# Substitutions in an antibody Fv against aldehyde-activating protein

The target is aldehyde-activating protein from Pseudomonadota: MITGSCLCGEVSYEMEESKAGSAFHCHCSDCKKVTGSGKATVVEISENDIEIFGKCKTFEKLGSDGSHVRRAFCPICGSQMFTFVRENVGALFVKVGTMDCSSWIRPVATCWASSASPWSPPDENIKTYQGNPPPG

The starting binder is an antibody Fv: VH: QITLKESGPTLVKPTQTLTLTCTVSGFMLELESVHWIRQPPGKALEWLGVIRSRGETTYNAAFMSRLTITKDNSKNQVVLTMNNMDPVDTATYYCARNDHVTYYLNYWGQGTLVTVSS VL: DIQMTQSPSSLSASVGDRVTITCKASQDIDSVLAWYQQKPGKAPKLLIYDAIYRMTGVPDRFSGSGYGTDFTFTISSLQPEDIATYFCQQGYEEPLTFGQGTKLEIK

Here is the predicted structure of the unmutated complex.
């Protein structure tokens, strides 16, 4: 059982490690702005494999590839919790930094290395894409 | 592919108990909340209550003395029970599901009209 | 409870007209407001969420605006298929509450 929450605890979730999809890092400018950091780290999971408690405020913006990206965050403390992509039906991305124990996370790729800041370079040991990975 | 469907009696006599069943498909009741809402003919929608993923309920204070919402996760069913029906309770009854993280009702059943009369 | 007051209660307009419906909350609800379309004999359909965002498949002629207590729903060019009742809903807190609705008809 994997658990996580926002800083104040108002929004939380539970999921099974065995149900998690791929994890990855993203250095795109949107991810930097929403985290206030050099990147976001996320893990994909089916909406049918996660239980979410509490209510979020959301913000929607078109990504650079034209996808509709909706980011959910705690209305009390502001923690970024989840990302939903309209074009990726039935799944969501959990911000790994919100997990109580995330040592099991193994990112398989880094996206948007072309936007990485010099003070937060991409991990050299992980497969790296200058933008998004190719479809498929 | 996500669906909700209300079923139950369409005619109820005053003072009787209404029982409606919402059968869901395409999502798990263990992970999502289901709401009951009603609409008297020609009038505004009224939120009745919600049952959450772990079975926790919240009821509209106006109805809470006569309202019970329960569920059976294995049968994909959510059940509304409303005691002591009165002609003013005549309405179309809907079950609906909210967005994963908000209170926006993005999936609705077709509704079932319940008439309360002698 | 948060009361949602909607106006007008009914509206008649011609095809191609710009239609505007307003919704006022009894307290600040930030941007946590939805707009629904309900055709006769049908369940409500969510059109707009977070006051301004269209659901997938909702035509561009539908839009929303507002923040705090005052919200506006607009159909930029009315089409015959837009005959319906429209209403707002606050999602800020339980109990969820709805506007009384605006019945829209074509002249």
């Amino acid at each position: 059982m994997i658990t996580g929450s926002c800083l104040c605890g108002e929004v939380s979730y539970e999921m099974e490690e065995s149900k998690a999809g791929s994890a990855f890092h993203c250095h795109c400018s949107d991810c930097k702005k929403v985290t206030g950091s050099g990147k976001a780290t996320v893990v994909e999971i089916s909406e049918n494999d996660i239980e979410i408690f509490g209510k979020c405020k959301t913000f929607e913006k078109l990504g650079s590839d034209g996808s509709h990206v909706r980011r959910a965050f705690c209305p009390i403390c502001g923690s970024q919790m989840f990302t939903f992509v309209r074009e990726n039906v039935g799944a969501l991305f959990v911000k790994v930094g919100t997990m109580d124990c995330s040592s099991w996370i193994r990112p398989v790729a880094t996206c948007w290395a072309s936007s990485a800041s010099p003070w937060s370079p991409p991990d050299e040991n992980i497969k790296t894409y200058q933008g998004n990975p190719p479809p498929g | 592919q996500i669906t909700l469907k209300e079923s139950g009696p369409t005619l109820v006599k005053p003072t009787q108990t209404l029982t409606l069943t919402c059968t869901v498909s395409g999502f798990m009741l263990e992970l999502e909340s289901v709401h009951w809402i009603r609409q008297p003919p020609g009038k505004a929608l009224e939120w009745l209550g919600v049952i959450r993923s772990r079975g926790e309920t919240t009821y509209n204070a106006a109805f809470m003395s006569r309202l019970t919402i329960t569920k059976d996760n294995s049968k994909n069913q959510v059940v509304l029970t409303m005691n002591n029906m009165d002609p003013v309770d005549t309405a179309t009854y809907y079950c609906a599901r909210n967005d994963h993280v908000t209170y926006y009702l993005n999936y609705w059943g077709q509704g079932t009209l319940v008439t309360v009369s002698s | 409870d948060i009361q949602m007051t909607q106006s007008p209660s009914s509206l008649s307009a011609s095809v191609g007209d710009r239609v505007t419906i307003t919704c006022k909350a009894s307290q600040d609800i930030d941007s946590v407001l939805a707009w629904y379309q309900q055709k006769p004999g049908k369940a409500p359909k969510l059109l707009i969420y977070d006051a301004i965002y269209r659901m997938t498949g909702v035509p561009d002629r539908f839009s929303g605006s507002g923040y705090g207590t005052d919200f506006t729903f607009t159909i930029s060019s009315l089409q015959p298929e837009d005959i319906a009742t429209y209403f707002c809903q606050q999602g800020y807190e339980e109990p969820l509450t709805f506007g009384q609705g605006t019945k829209l008809e074509i002249k």

The site lies across several strands of the target and their adjoining loops. It includes acidic residues (E14, E47, D49, E51, E60), basic ones (K55, K57, R70, R86) and nonpolar ones (I52, F53, C56, F82, F84).

Binder residues are marked HC for the heavy chain or LC for the light chain, and unmarked residues belong to the target. Numbering is sequential along each chain. The structures and binding effects all come from computation, so experiments might show something different. The starting design is the first lead.

## Trial 1: HC L31E + HC R54P

HC L31, in CDR-H1, rests against N48 and E51. HC R54, in CDR-H2, forms salt bridges with E14 and E51 and lies against E51 and F53. If I introduce both substitutions, does predicted binding go down?

Prediction: Yes, it drops sharply. The variant cannot be placed reliably on the target. Glutamate may be repelled by E51, while proline removes a positive charge and may distort the loop, but this trial cannot separate their effects.

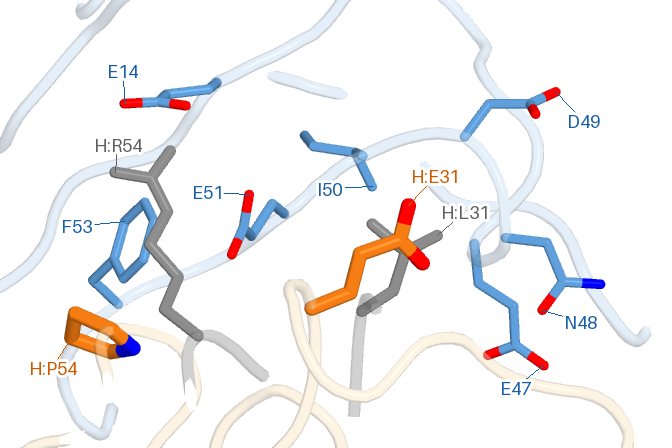
HC L31E + HC R54P near target E14, N48, E51 and F53, with old side chains in gray, new ones in orange and target residues in blue. The close-ups each come from a single predicted structure, whose polar contacts are dashed; only those that persist from model to model count as bonds in the text.

## Trial 2: LC Y49H

The framework residue LC Y49 hydrogen-bonds to E60 and leans on R70. What does LC Y49H do to the modelled affinity?

Prediction: It lowers it greatly. No dependable bound structure emerges. Histidine is shorter and more polar, so it probably reproduces neither tyrosine's reach toward E60 nor its fit against R70.

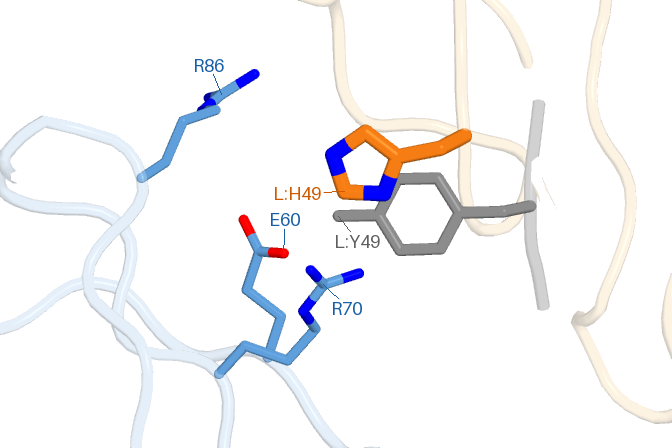
LC Y49H with target E60, R70 and R86.

## Trial 3: HC V101G

HC V101, in CDR-H3, nestles among I52, C56, F82 and F84, and its backbone hydrogen-bonds to that of C56. Is HC V101G expected to make the binder stickier?

Prediction: No, likely far less sticky. Where the variant would sit is uncertain. Glycine presumably leaves the hydrophobic patch unfilled, and its flexibility may loosen the backbone pairing.

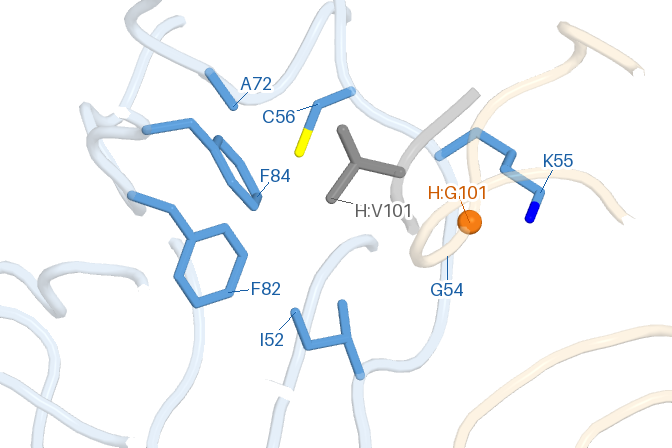
HC V101G, laid onto the earlier design's pose, with target I52, C56, F82 and F84.

## Trial 4: LC V32E

LC V32, in CDR-L1, has no consistent contact with the target. If I introduce LC V32E, does computed binding go down?

Prediction: No, it goes up by a large margin. LC E32 forms a salt bridge with K55, and the backbone of LC Y92 gains a hydrogen bond to the same lysine. The carboxylate probably both balances the lysine's charge and steadies it for that bond. This variant becomes the current lead.

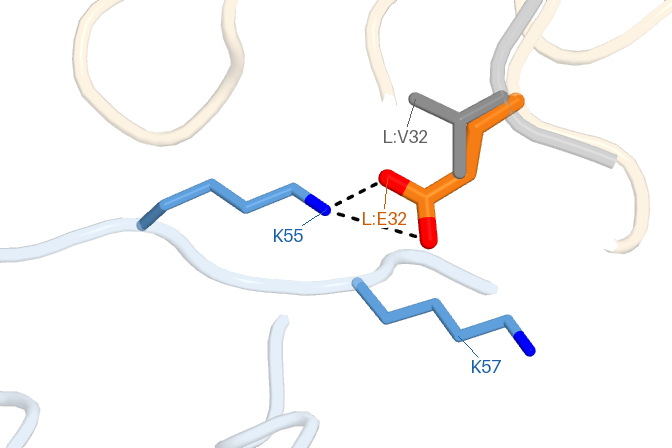
LC V32E with target K55 and K57.

## Trial 5: HC M28K

HC M28, in CDR-H1, only grazes N48. What does HC M28K do to the predicted affinity?

Prediction: It raises it. HC K28 hydrogen-bonds to the backbone of N48 and forms a salt bridge with D49. Lysine is long and flexible like methionine, but its charged tip seems better suited to this acidic loop. The current lead now carries HC M28K + LC V32E.

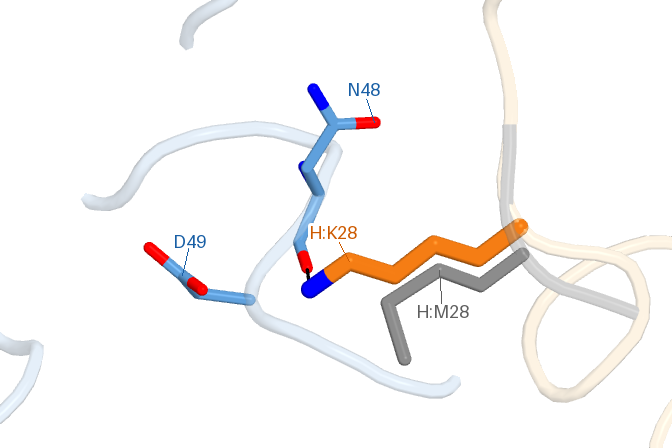
HC M28K with target N48 and D49.

## Trial 6: HC E30S

HC E30, also in CDR-H1, makes only marginal contact with E51. Is HC E30S expected to make the binder stickier?

Prediction: No, likely unchanged. Serine's contact with E51 is just as faint, which suggests that the position is too peripheral to matter much. The substitution is not kept.

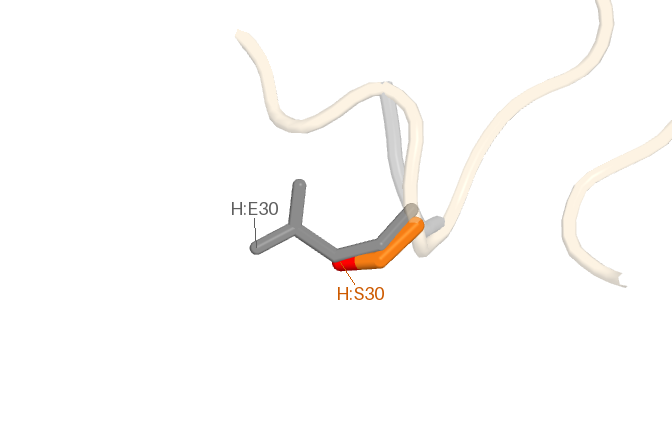
HC E30S, with no target residue close enough to be drawn.

## Trial 7: HC S53R

HC S53, in CDR-H2, sits against E51 and hydrogen-bonds to it. If I introduce HC S53R, does modelled binding go down?

Prediction: Yes, it drops steeply. The arginine touches E51 and F53 but forms no salt bridge, and the hydrogen bond is gone. Neighbouring HC R54 also loses its packing against E51. A bulky residue appears to crowd this spot, even when its charge complements the target's.

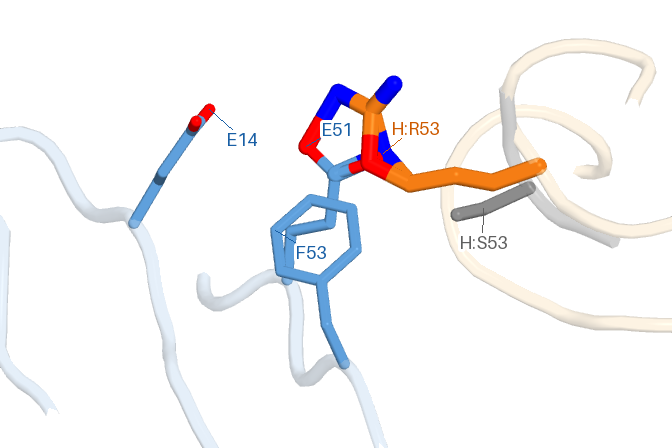
HC S53R with target E14, E51 and F53.

## Trial 8: LC D30R

LC D30, in CDR-L1, forms a salt bridge with K57. What does LC D30R do to the computed affinity?

Prediction: It lowers it greatly. Arginine lies against K57 without the salt bridge. LC S31 gains a hydrogen bond to K57, while the backbone of LC G91 loses its bond to K55. Reversing the charge beside these lysines probably turns attraction into repulsion.

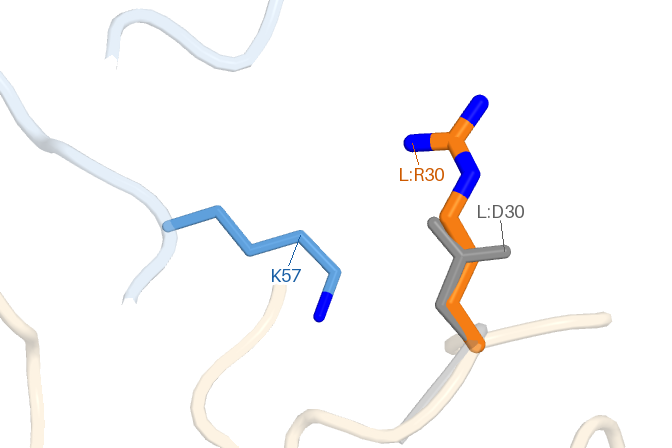
LC D30R with target K57.

## Trial 9: LC D50L + LC Y92Q

LC D50, in CDR-L2, hydrogen-bonds to T58 and forms a salt bridge with R70. LC Y92, in CDR-L3, bonds to K55 through its backbone. Is this pair of substitutions expected to make the binder stickier?

Prediction: No, likely far less sticky. The modelled complex is too uncertain to reveal new contacts. Leucine cannot replace aspartate's polar interactions, whereas glutamine could keep a backbone bond. That makes LC D50L the likelier cause, although it is not tested alone.

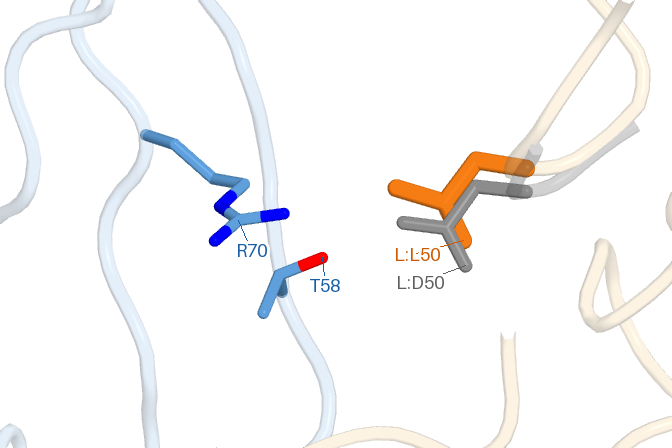
LC D50L with target T58 and R70.

## Trial 10: LC Y49F

In the current lead, LC Y49 hydrogen-bonds to E60 and R86 and rests on R70. If I introduce LC Y49F, does predicted binding go down?

Prediction: Yes, it drops. Phenylalanine lies against R70 and R86 but has no hydroxyl for the hydrogen bonds. The loss is milder than with histidine in the starting design, suggesting that tyrosine's benzene ring and its hydroxyl both contribute.

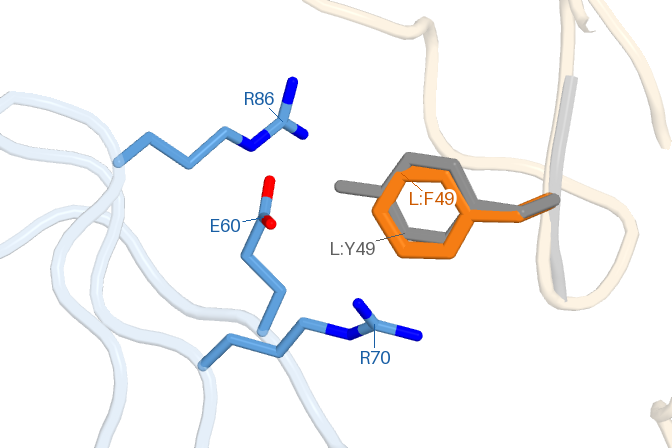
LC Y49F with target E60, R70 and R86.

## Trial 11: HC V101G

HC V101 still contacts I52, C56, F82 and F84 and pairs with the C56 backbone. With HC M28K + LC V32E present, what does HC V101G do to the modelled affinity?

Prediction: It again lowers it greatly, leaving no reliable placement on the target. The added salt bridges apparently cannot make up for this hydrophobic anchor.

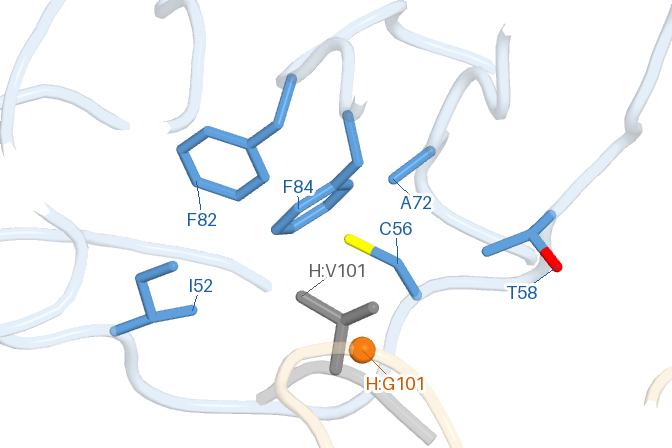
HC V101G with target I52, C56, T58, A72, F82 and F84.

## Trial 12: LC Y92E

LC Y92 meets K55 through a backbone hydrogen bond. Is LC Y92E expected to make the binder stickier?

Prediction: No, likely unchanged. Glutamate keeps the backbone bond and adds no salt bridge, so the side chain seems to matter little. This tolerance further points to LC D50L as the problem in trial 9. The current lead retains its tyrosine.

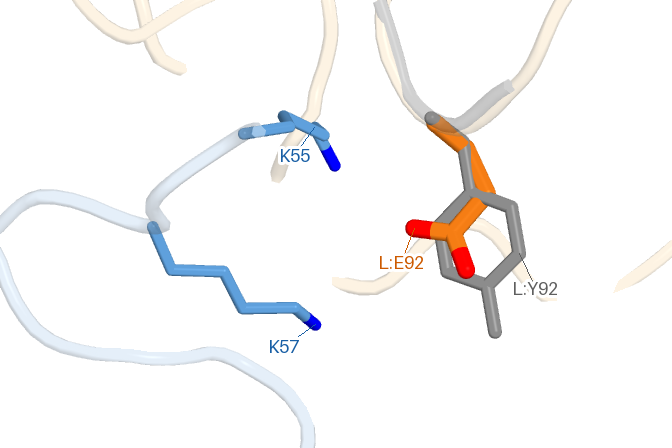
LC Y92E with target K55 and K57.

## Trial 13: HC R54V

HC R54 pairs its charge with E14 and E51 while lying along E51 and F53. If I introduce HC R54V, does computed binding go down?

Prediction: Yes, it drops. Valine keeps only the contact with F53, so the lost salt bridges are the probable cause. The larger fall in trial 1 could reflect the proline, HC L31E or both.

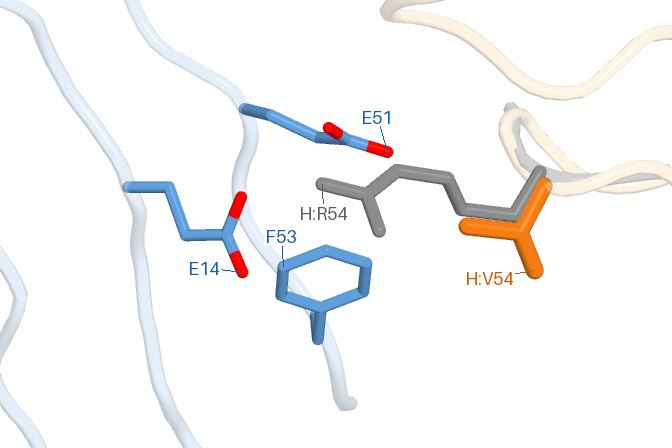
HC R54V with target E14, E51 and F53.

## Trial 14: HC E30S + HC E32F

In CDR-H1, HC E30 just brushes E51, and HC E32 is similarly loose against E47. What does HC E30S + HC E32F do to the predicted affinity?

Prediction: It raises it. HC F32 settles against E47, HC S30 remains marginal, and HC K28 loses its salt bridge with D49. Because HC E30S alone is neutral in trial 6, the gain probably comes from HC E32F, though the two may cooperate. Phenylalanine offers a broad packing surface and may relieve repulsion from E47. Both substitutions are kept.

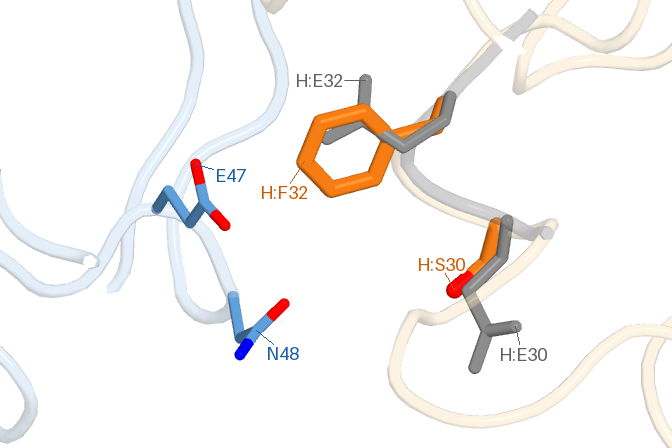
HC E30S + HC E32F with target E47 and N48.

## What the target wants from a binder

The best design overall carries HC M28K + HC E30S + HC E32F + LC V32E and is predicted to bind far better than the start: VH: QITLKESGPTLVKPTQTLTLTCTVSGFKLSLFSVHWIRQPPGKALEWLGVIRSRGETTYNAAFMSRLTITKDNSKNQVVLTMNNMDPVDTATYYCARNDHVTYYLNYWGQGTLVTVSS VL: DIQMTQSPSSLSASVGDRVTITCKASQDIDSELAWYQQKPGKAPKLLIYDAIYRMTGVPDRFSGSGYGTDFTFTISSLQPEDIATYFCQQGYEEPLTFGQGTKLEIK

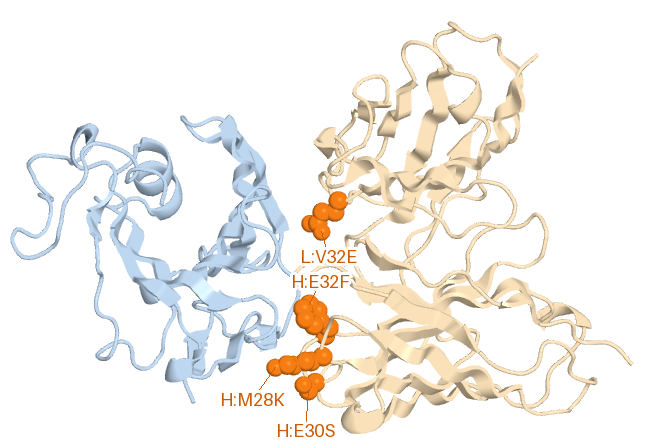
The whole final complex, with the target in pale blue, the binder in pale orange and the side chains that differ from the start as orange spheres.

The predictions favor a hydrophobic anchor surrounded by matched charges. HC V101 supplies the anchor against I52, C56, F82 and F84, with HC H100 packed alongside. The target's basic residues call for acidic partners: LC D30 for K57, LC E32 for K55, and LC D50 and HC D99 for R70. Of these positions, HC D99 and HC H100 are supported only by their modelled contacts.

On the acidic side, the predictions favor a positive charge at HC 54, a small hydrogen-bonding residue at HC 53, lysine at HC 28 and probably an aromatic ring at HC 32. LC 49 does best as tyrosine, which provides both packing and hydrogen bonds. HC 30 and LC 92 appear more tolerant.

They argue against removing the HC 101 side chain, crowding HC 53, placing a positive charge at LC 30, or stripping the polar groups from LC 49, HC 54 and probably LC 50.